Engineer: The target is a heme-binding protein from Pseudomonadota, possibly a single domain of it, and the binder is a minibinder of 85 residues.

Target sequence: MQTEPPTSLEQQLIALIEAHNLSSISVGLIHSSDPDLGIFPSVYAQADGLCGSSGAVGQSLASAVQGALTSLSIQRAKGVDVDLPAVEGLAA

Starting binder: SAKAEFAEGYLKLLVEWLTGEGSKKDVIKKMIDLNKKFIEENAPDNKKAKRILKFIIEIFEESDSEEAYHEAMMYIQLLVDLLLQ

Here is the predicted structure of the unmutated complex.
């Protein structure tokens, strides 16, 4: 391999894939059109068995990751709620 | 706590946004109201939060389009993250 060894970011993303059984995760940086808001991270995650994907932005990479995982969790829970009699799955 | 109530309100609206229940315009309007109330009551001196909220309102009022609502939602996520720190 002509590339450098994996960085700590790459290692963190691999760990997230494994921990949450993701089919993919990607990270980006968004430069706001408002110069005072600057540059902030975005995260986009997909999981097996979920047709859509989940994205979030945040003040930090860690919070954008948490936002994407939260959105993913909501989408999986809502699919379960649609097929089940109990509607409190998201609230509980 | 005020943060817990705010987080719960945000998550309920996020569910509405992600599942397509109701209109995206109405969800963004409710999101703006939620954040405005929280800032006024709990973070009146947070200049960055107020600047982000103002930008969200400008996006929302400038265009009645799906693109505007998605852009507003992105900055709402950024604002909520700031307020929950």
């Amino acid at each position: 391999m002509q590339t450098e060894p994996p960085t700590s970011l790459e290692q963190q993303l691999i760990a997230l894939i494994e921990a949450h059984n993701l089919s993919s995760i990607s990270v980006g940086l968004i430069h706001s059109s408002d110069p005072d808001l600057g540059i902030f991270p975005s995260v986009y995650a997909q999981a097996d068995g979920l047709c859509g994907s989940s994205g979030a932005v945040g003040q930090s990479l860690a919070s954008a990751v948490q936002g994407a995982l939260t959105s993913l969790s909501i989408q999986r829970a809502k699919g379960v709620d649609v097929d089940l009699p109990a509607v409190e799955g998201l609230a509980a | 706590s005020a943060k817990a109530e705010f987080a719960e309100g945000y998550l309920k609206l996020l569910v509405e946004w992600l599942t397509g229940e109701g209109s995206k315009k109405d969800v963004i309007k409710k999101m703006i109201d939620l954040n405005k109330k929280f800032i006024e009551e709990n973070a009146p001196d947070n200049k960055k939060a107020k600047r982000i909220l103002k930008f969200i309102i400008e996006i929302f009022e400038e265009s009645d389009s799906e693109e505007a609502y998605h852009e507003a939602m992105m900055y709402i996520q950024l604002l909520v993250d700031l307020l929950l720190q």

What does the site look like?

Analyst: All the structures and outcomes here are computed, and none is measured. The binder's first helix lies against a target helix bearing Ser71, Ile74 and Lys78. Its third helix meets the target's Asp36 and Leu37, and its fourth covers the target's Phe40 and the stretch from Ala56 to Gln59, with hydrogen bonds to Ser32 and Ser63.

Engineer: What does L82N do in the binder's fourth helix?

Analyst: L82N is predicted to be beneficial and becomes the baseline. Leucine only rests against the target's loop residue Gln59, while asparagine also hydrogen bonds to it. Pairing the amides may outweigh what is lost at Gln59: hydrogen bonds from the binder's Lys48 and Leu78 backbone, and packing from its Asp81.

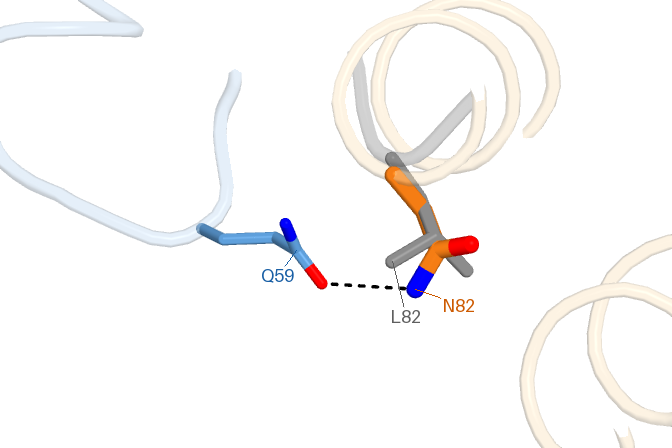
L82N beside target Gln59, with the old side chain gray, the new one orange and the target's residues blue. Each close-up shows one of several predicted models, with close polar atoms joined by dashes; the text follows the consensus of the predictions, so the two can differ.

Engineer: How about L18S with N82Y?

Analyst: The pair is predicted to be strongly deleterious. In the first helix, Leu18 lies against the target's Ser71 and Ile74, which serine only grazes. Tyrosine at 82 still touches the target's Gln59 but gives up the hydrogen bond, although the binder's Asp81 regains its packing there. Either loss could matter.

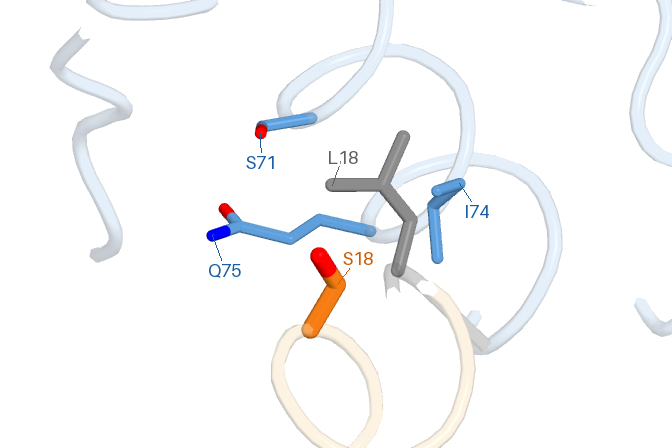
L18S with target Ser71, Ile74 and Gln75.

Engineer: And M74F, in the fourth helix?

Analyst: The prediction for M74F is strongly deleterious. Methionine sits against Val57 on a target strand, and with phenylalanine the binder has no reliable placement. A rigid ring may not fit where a flexible chain does.

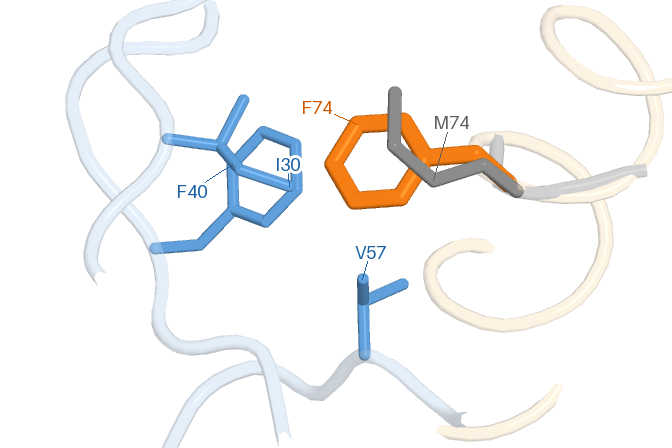
M74F laid onto the baseline pose, with target Ile30, Phe40 and Val57.

Engineer: What happens with D81F?

Analyst: D81F is predicted to be strongly deleterious. The binder's Asp81 lies against the target's Gly58 and hydrogen bonds to Ser63 and the backbone of Gln59. Phenylalanine can make neither bond, which may be why the variant cannot be docked with confidence.

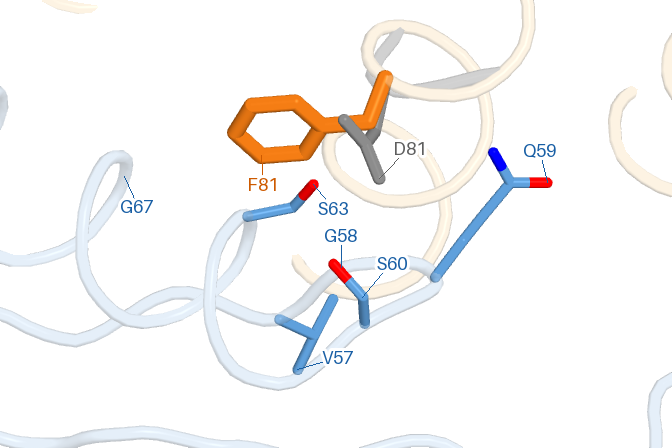
D81F laid onto the baseline pose, near target Gly58, Gln59 and Ser63.

Engineer: And D81E at the same position?

Analyst: D81E is predicted to be deleterious. Glutamate keeps both hydrogen bonds, but its neighbours' contacts shift. The binder's Gln77 and Leu78 pick up the target's Val57, while Leu78 and Asn82 let go of the target's Gln59. The longer side chain may nudge the helix out of its seat on the loop.

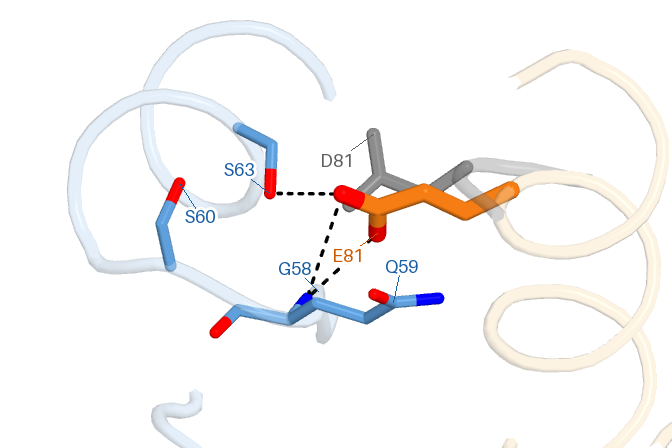
D81E with target Gly58, Gln59, Ser60 and Ser63.

Engineer: What about F55K, in the third helix?

Analyst: F55K is predicted to be beneficial, so it joins L82N in the baseline. Both side chains lean on the target's Leu37, and the contacts do not explain the gain. Possibly a positive charge suits the target's nearby Asp34 and Asp36.

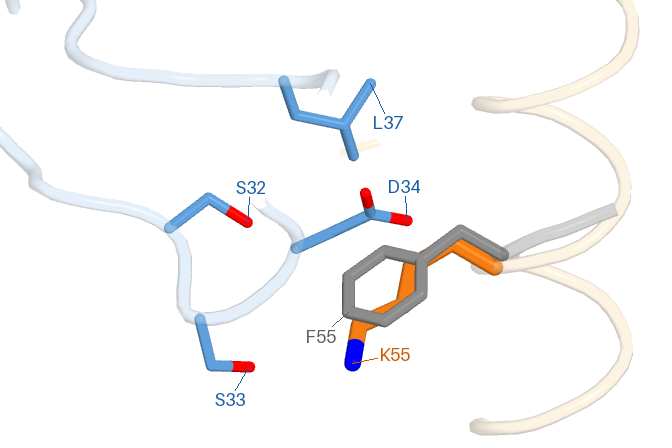
F55K with target Ser32, Ser33, Asp34 and Leu37.

Engineer: How does V15D fare in the first helix?

Analyst: V15D is predicted to be neutral and is not kept. Aspartate retains valine's contact with the target's Ile74 and adds a salt bridge to Lys78. The cost of putting a charge beside a hydrophobic residue may cancel that gain.

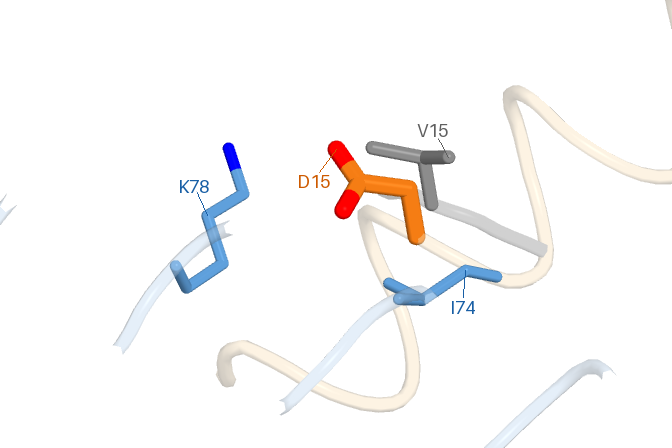
V15D with target Ile74 and Lys78.

Engineer: And V15T together with K48Y?

Analyst: This variant is predicted to be beneficial, and both edits enter the baseline. Threonine touches the target's Ile74 as valine does. The binder's Lys48 only brushes the target's Gln59, whereas tyrosine settles against the target's Leu37 and hydrogen bonds to its backbone. That is the visible change, but neither edit is tried alone, so the credit stays with the pair.

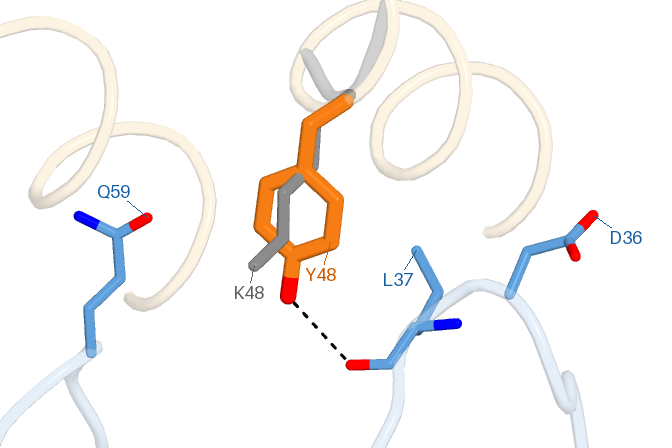
K48Y with target Asp36, Leu37 and Gln59.

Engineer: What does Y75E do in the fourth helix?

Analyst: Y75E is predicted to be strongly deleterious. The binder's Tyr75 hydrogen bonds to the target's Ser32 and lays its ring against Leu37 and Phe40. With glutamate, no dependable pose emerges, plausibly because a charge replaces the ring on a hydrophobic patch.

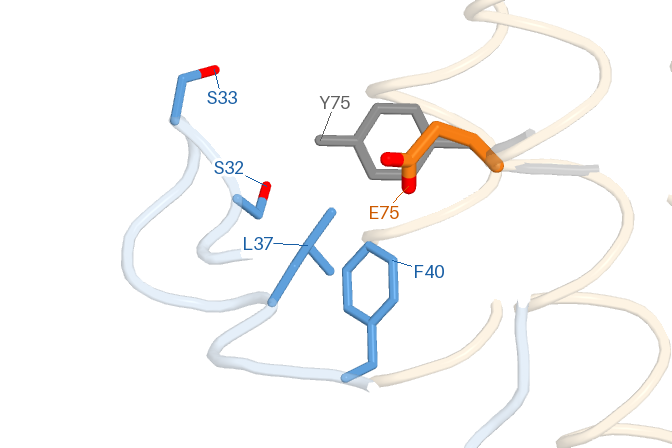
Y75E laid onto the baseline pose, near target Ser32, Leu37 and Phe40.

Engineer: What about Q77F with L78H?

Analyst: Together they are predicted to be strongly deleterious. The binder's Gln77 touches the target's Ala56 and hydrogen bonds to the Gly55 backbone, while its Leu78 fits against the target's Phe40, Gly58 and Gln59. The variant's placement is uncertain, and either ring could be at fault.

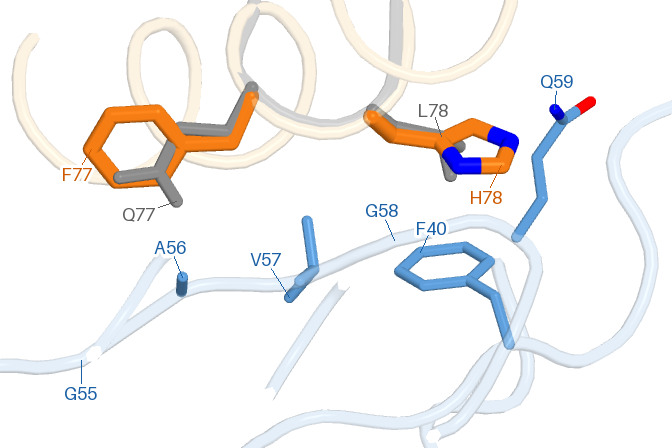
Q77F and L78H laid onto the baseline pose, with target Phe40 and Gly55 through Gln59.

Engineer: And Y48P?

Analyst: The predicted effect of Y48P is deleterious. Proline loses tyrosine's packing and hydrogen bond at the target's Leu37 and finds no lasting contact of its own. This suggests that the tyrosine contributes, although proline may also disturb the third helix.

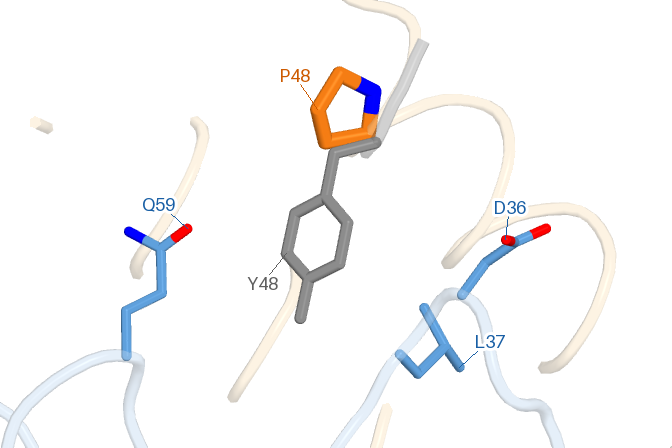
Y48P with target Asp36, Leu37 and Gln59.

Engineer: How does L78Q do on its own?

Analyst: L78Q is predicted to be strongly deleterious. Leucine spans the target's Phe40 and the loop at Gly58 and Gln59, and glutamine leaves the binder without a trustworthy pose. The two are of similar size, so the position probably needs a nonpolar side chain.

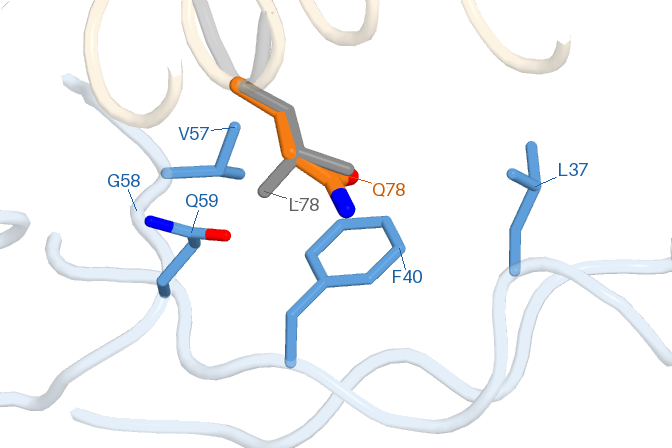
L78Q laid onto the baseline pose, near target Phe40, Gly58 and Gln59.

Engineer: What about L14F with Q77F?

Analyst: That combination is predicted to be strongly deleterious. In the first helix, Phe14 keeps leucine's contact with the target's Ile74 and adds Ser71. Phe77 spreads over the target's Gly55, Ala56 and Val57 but loses the backbone hydrogen bond. Touching more residues does not help here. The lost bond or crowding by either ring could be responsible.

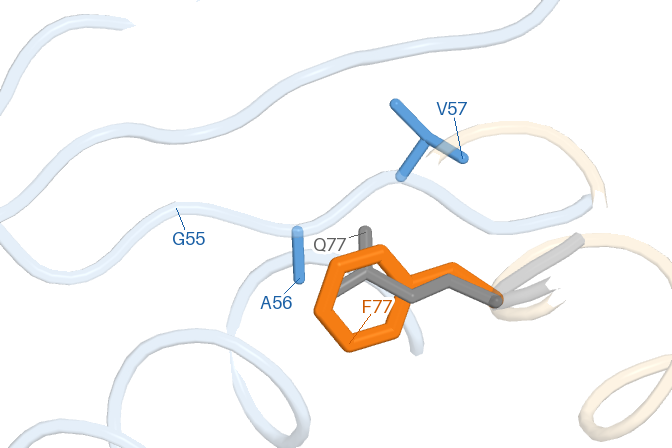
Q77F with target Gly55, Ala56 and Val57.

Engineer: And I52M with Y75H?

Analyst: The prediction for this pair is strongly deleterious. Ile52, in the binder's third helix, hardly reaches the target's Leu37, whereas Tyr75 engages the target's Ser32, Leu37 and Phe40. The variant cannot be placed reliably. Losing the tyrosine is a plausible cause, given Y75E, but an effect of methionine cannot be excluded.

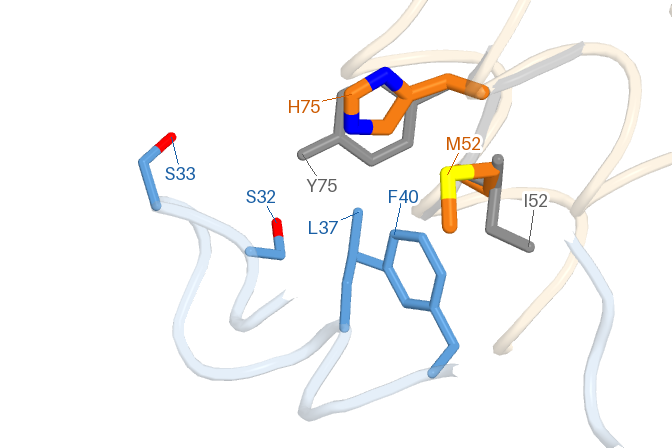
I52M and Y75H laid onto the baseline pose, near target Ser32, Leu37 and Phe40.

Engineer: What does L18Q do?

Analyst: L18Q is predicted to be deleterious. Glutamine still lies against the target's Ser71 and Ile74, and even adds hydrogen bonds to Ser71 and Gln75. Those bonds may not repay the cost of stripping water from the amide, while leucine naturally suits the target's Ile74.

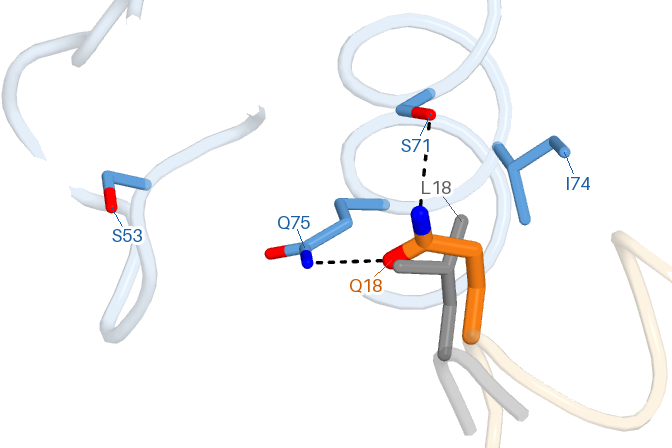
L18Q near target Ser71, Ile74 and Gln75.

Engineer: How about D81H?

Analyst: D81H is predicted to be strongly deleterious. Histidine trades aspartate's contacts with the target's Gly58, Gln59 and Ser63 for a hydrogen bond to the Val57 backbone, and the binder's Tyr48 gains contact with Gln59. Taken with phenylalanine and glutamate, this suggests the loop favors a short hydrogen bond acceptor.

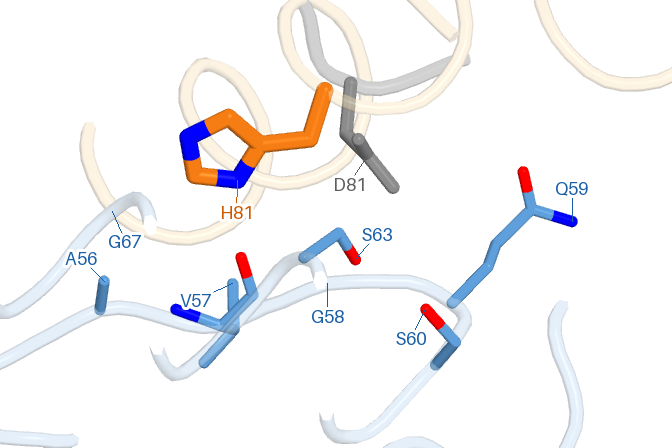
D81H near target Val57, Gly58, Gln59 and Ser63.

Engineer: And L14M with L78F?

Analyst: These edits are predicted to be strongly deleterious. In the baseline, Leu14 rests on the target's Ile74 and Leu78 on its Phe40, Gly58 and Gln59, but the variant has no convincing pose. Phenylalanine may be too bulky at 78, though its effect cannot be separated from methionine's.

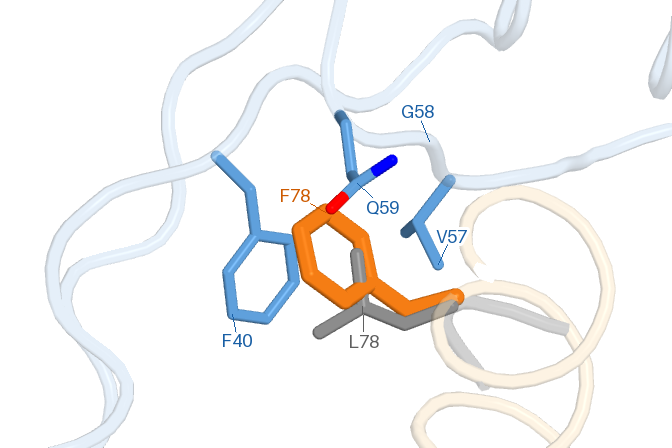
L78F laid onto the baseline pose, with target Phe40, Val57, Gly58 and Gln59.

Engineer: Which design comes out best overall?

Analyst: The one carrying V15T, K48Y, F55K and L82N. It is predicted to be far better than the start, with a confidently modelled interface. In that model the binder's Lys55 also hydrogen bonds to the target's Ser33, and its Arg51 forms salt bridges with the target's Asp34 and Asp36.

Final binder: SAKAEFAEGYLKLLTEWLTGEGSKKDVIKKMIDLNKKFIEENAPDNKYAKRILKKIIEIFEESDSEEAYHEAMMYIQLLVDNLLQ

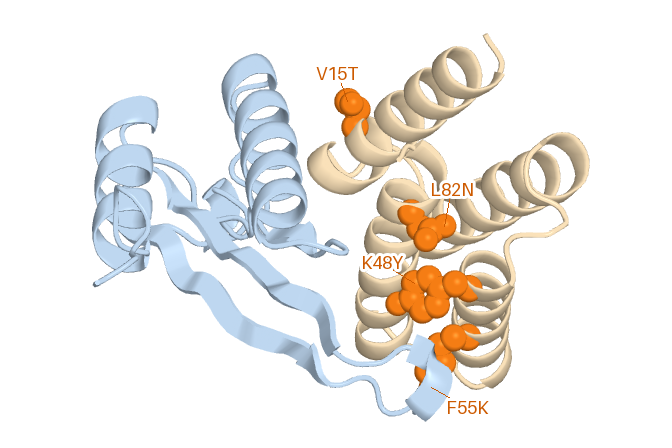
The final complex, with the target pale blue, the binder pale orange and the side chains that differ from the start as orange spheres.

Engineer: So what does this target want from a binder?

Analyst: The predictions favor a fourth helix that sets Met74, Tyr75 and Leu78 on the hydrophobic patch around the target's Phe40. Beside them, the binder's Gln77, Asp81 and Asn82 supply hydrogen bonds to the target's Gly55, Gln59 and Ser63, with short aspartate preferred at 81.

On the first helix, they favor keeping Leu14 and Leu18 against the target's Ile74, while position 15 tolerates small polar residues. On the third, they favor Tyr48 and Lys55 against the target's Leu37, with the unedited Arg51 facing the nearby aspartates.

They disfavor polar replacements at 18, 75 and 78, rings at 74 and 81, and proline at 48. Rings at 14, 77 and 78 also fare poorly, though only paired edits test them. An extra hydrogen bond or salt bridge does not by itself ensure a predicted gain.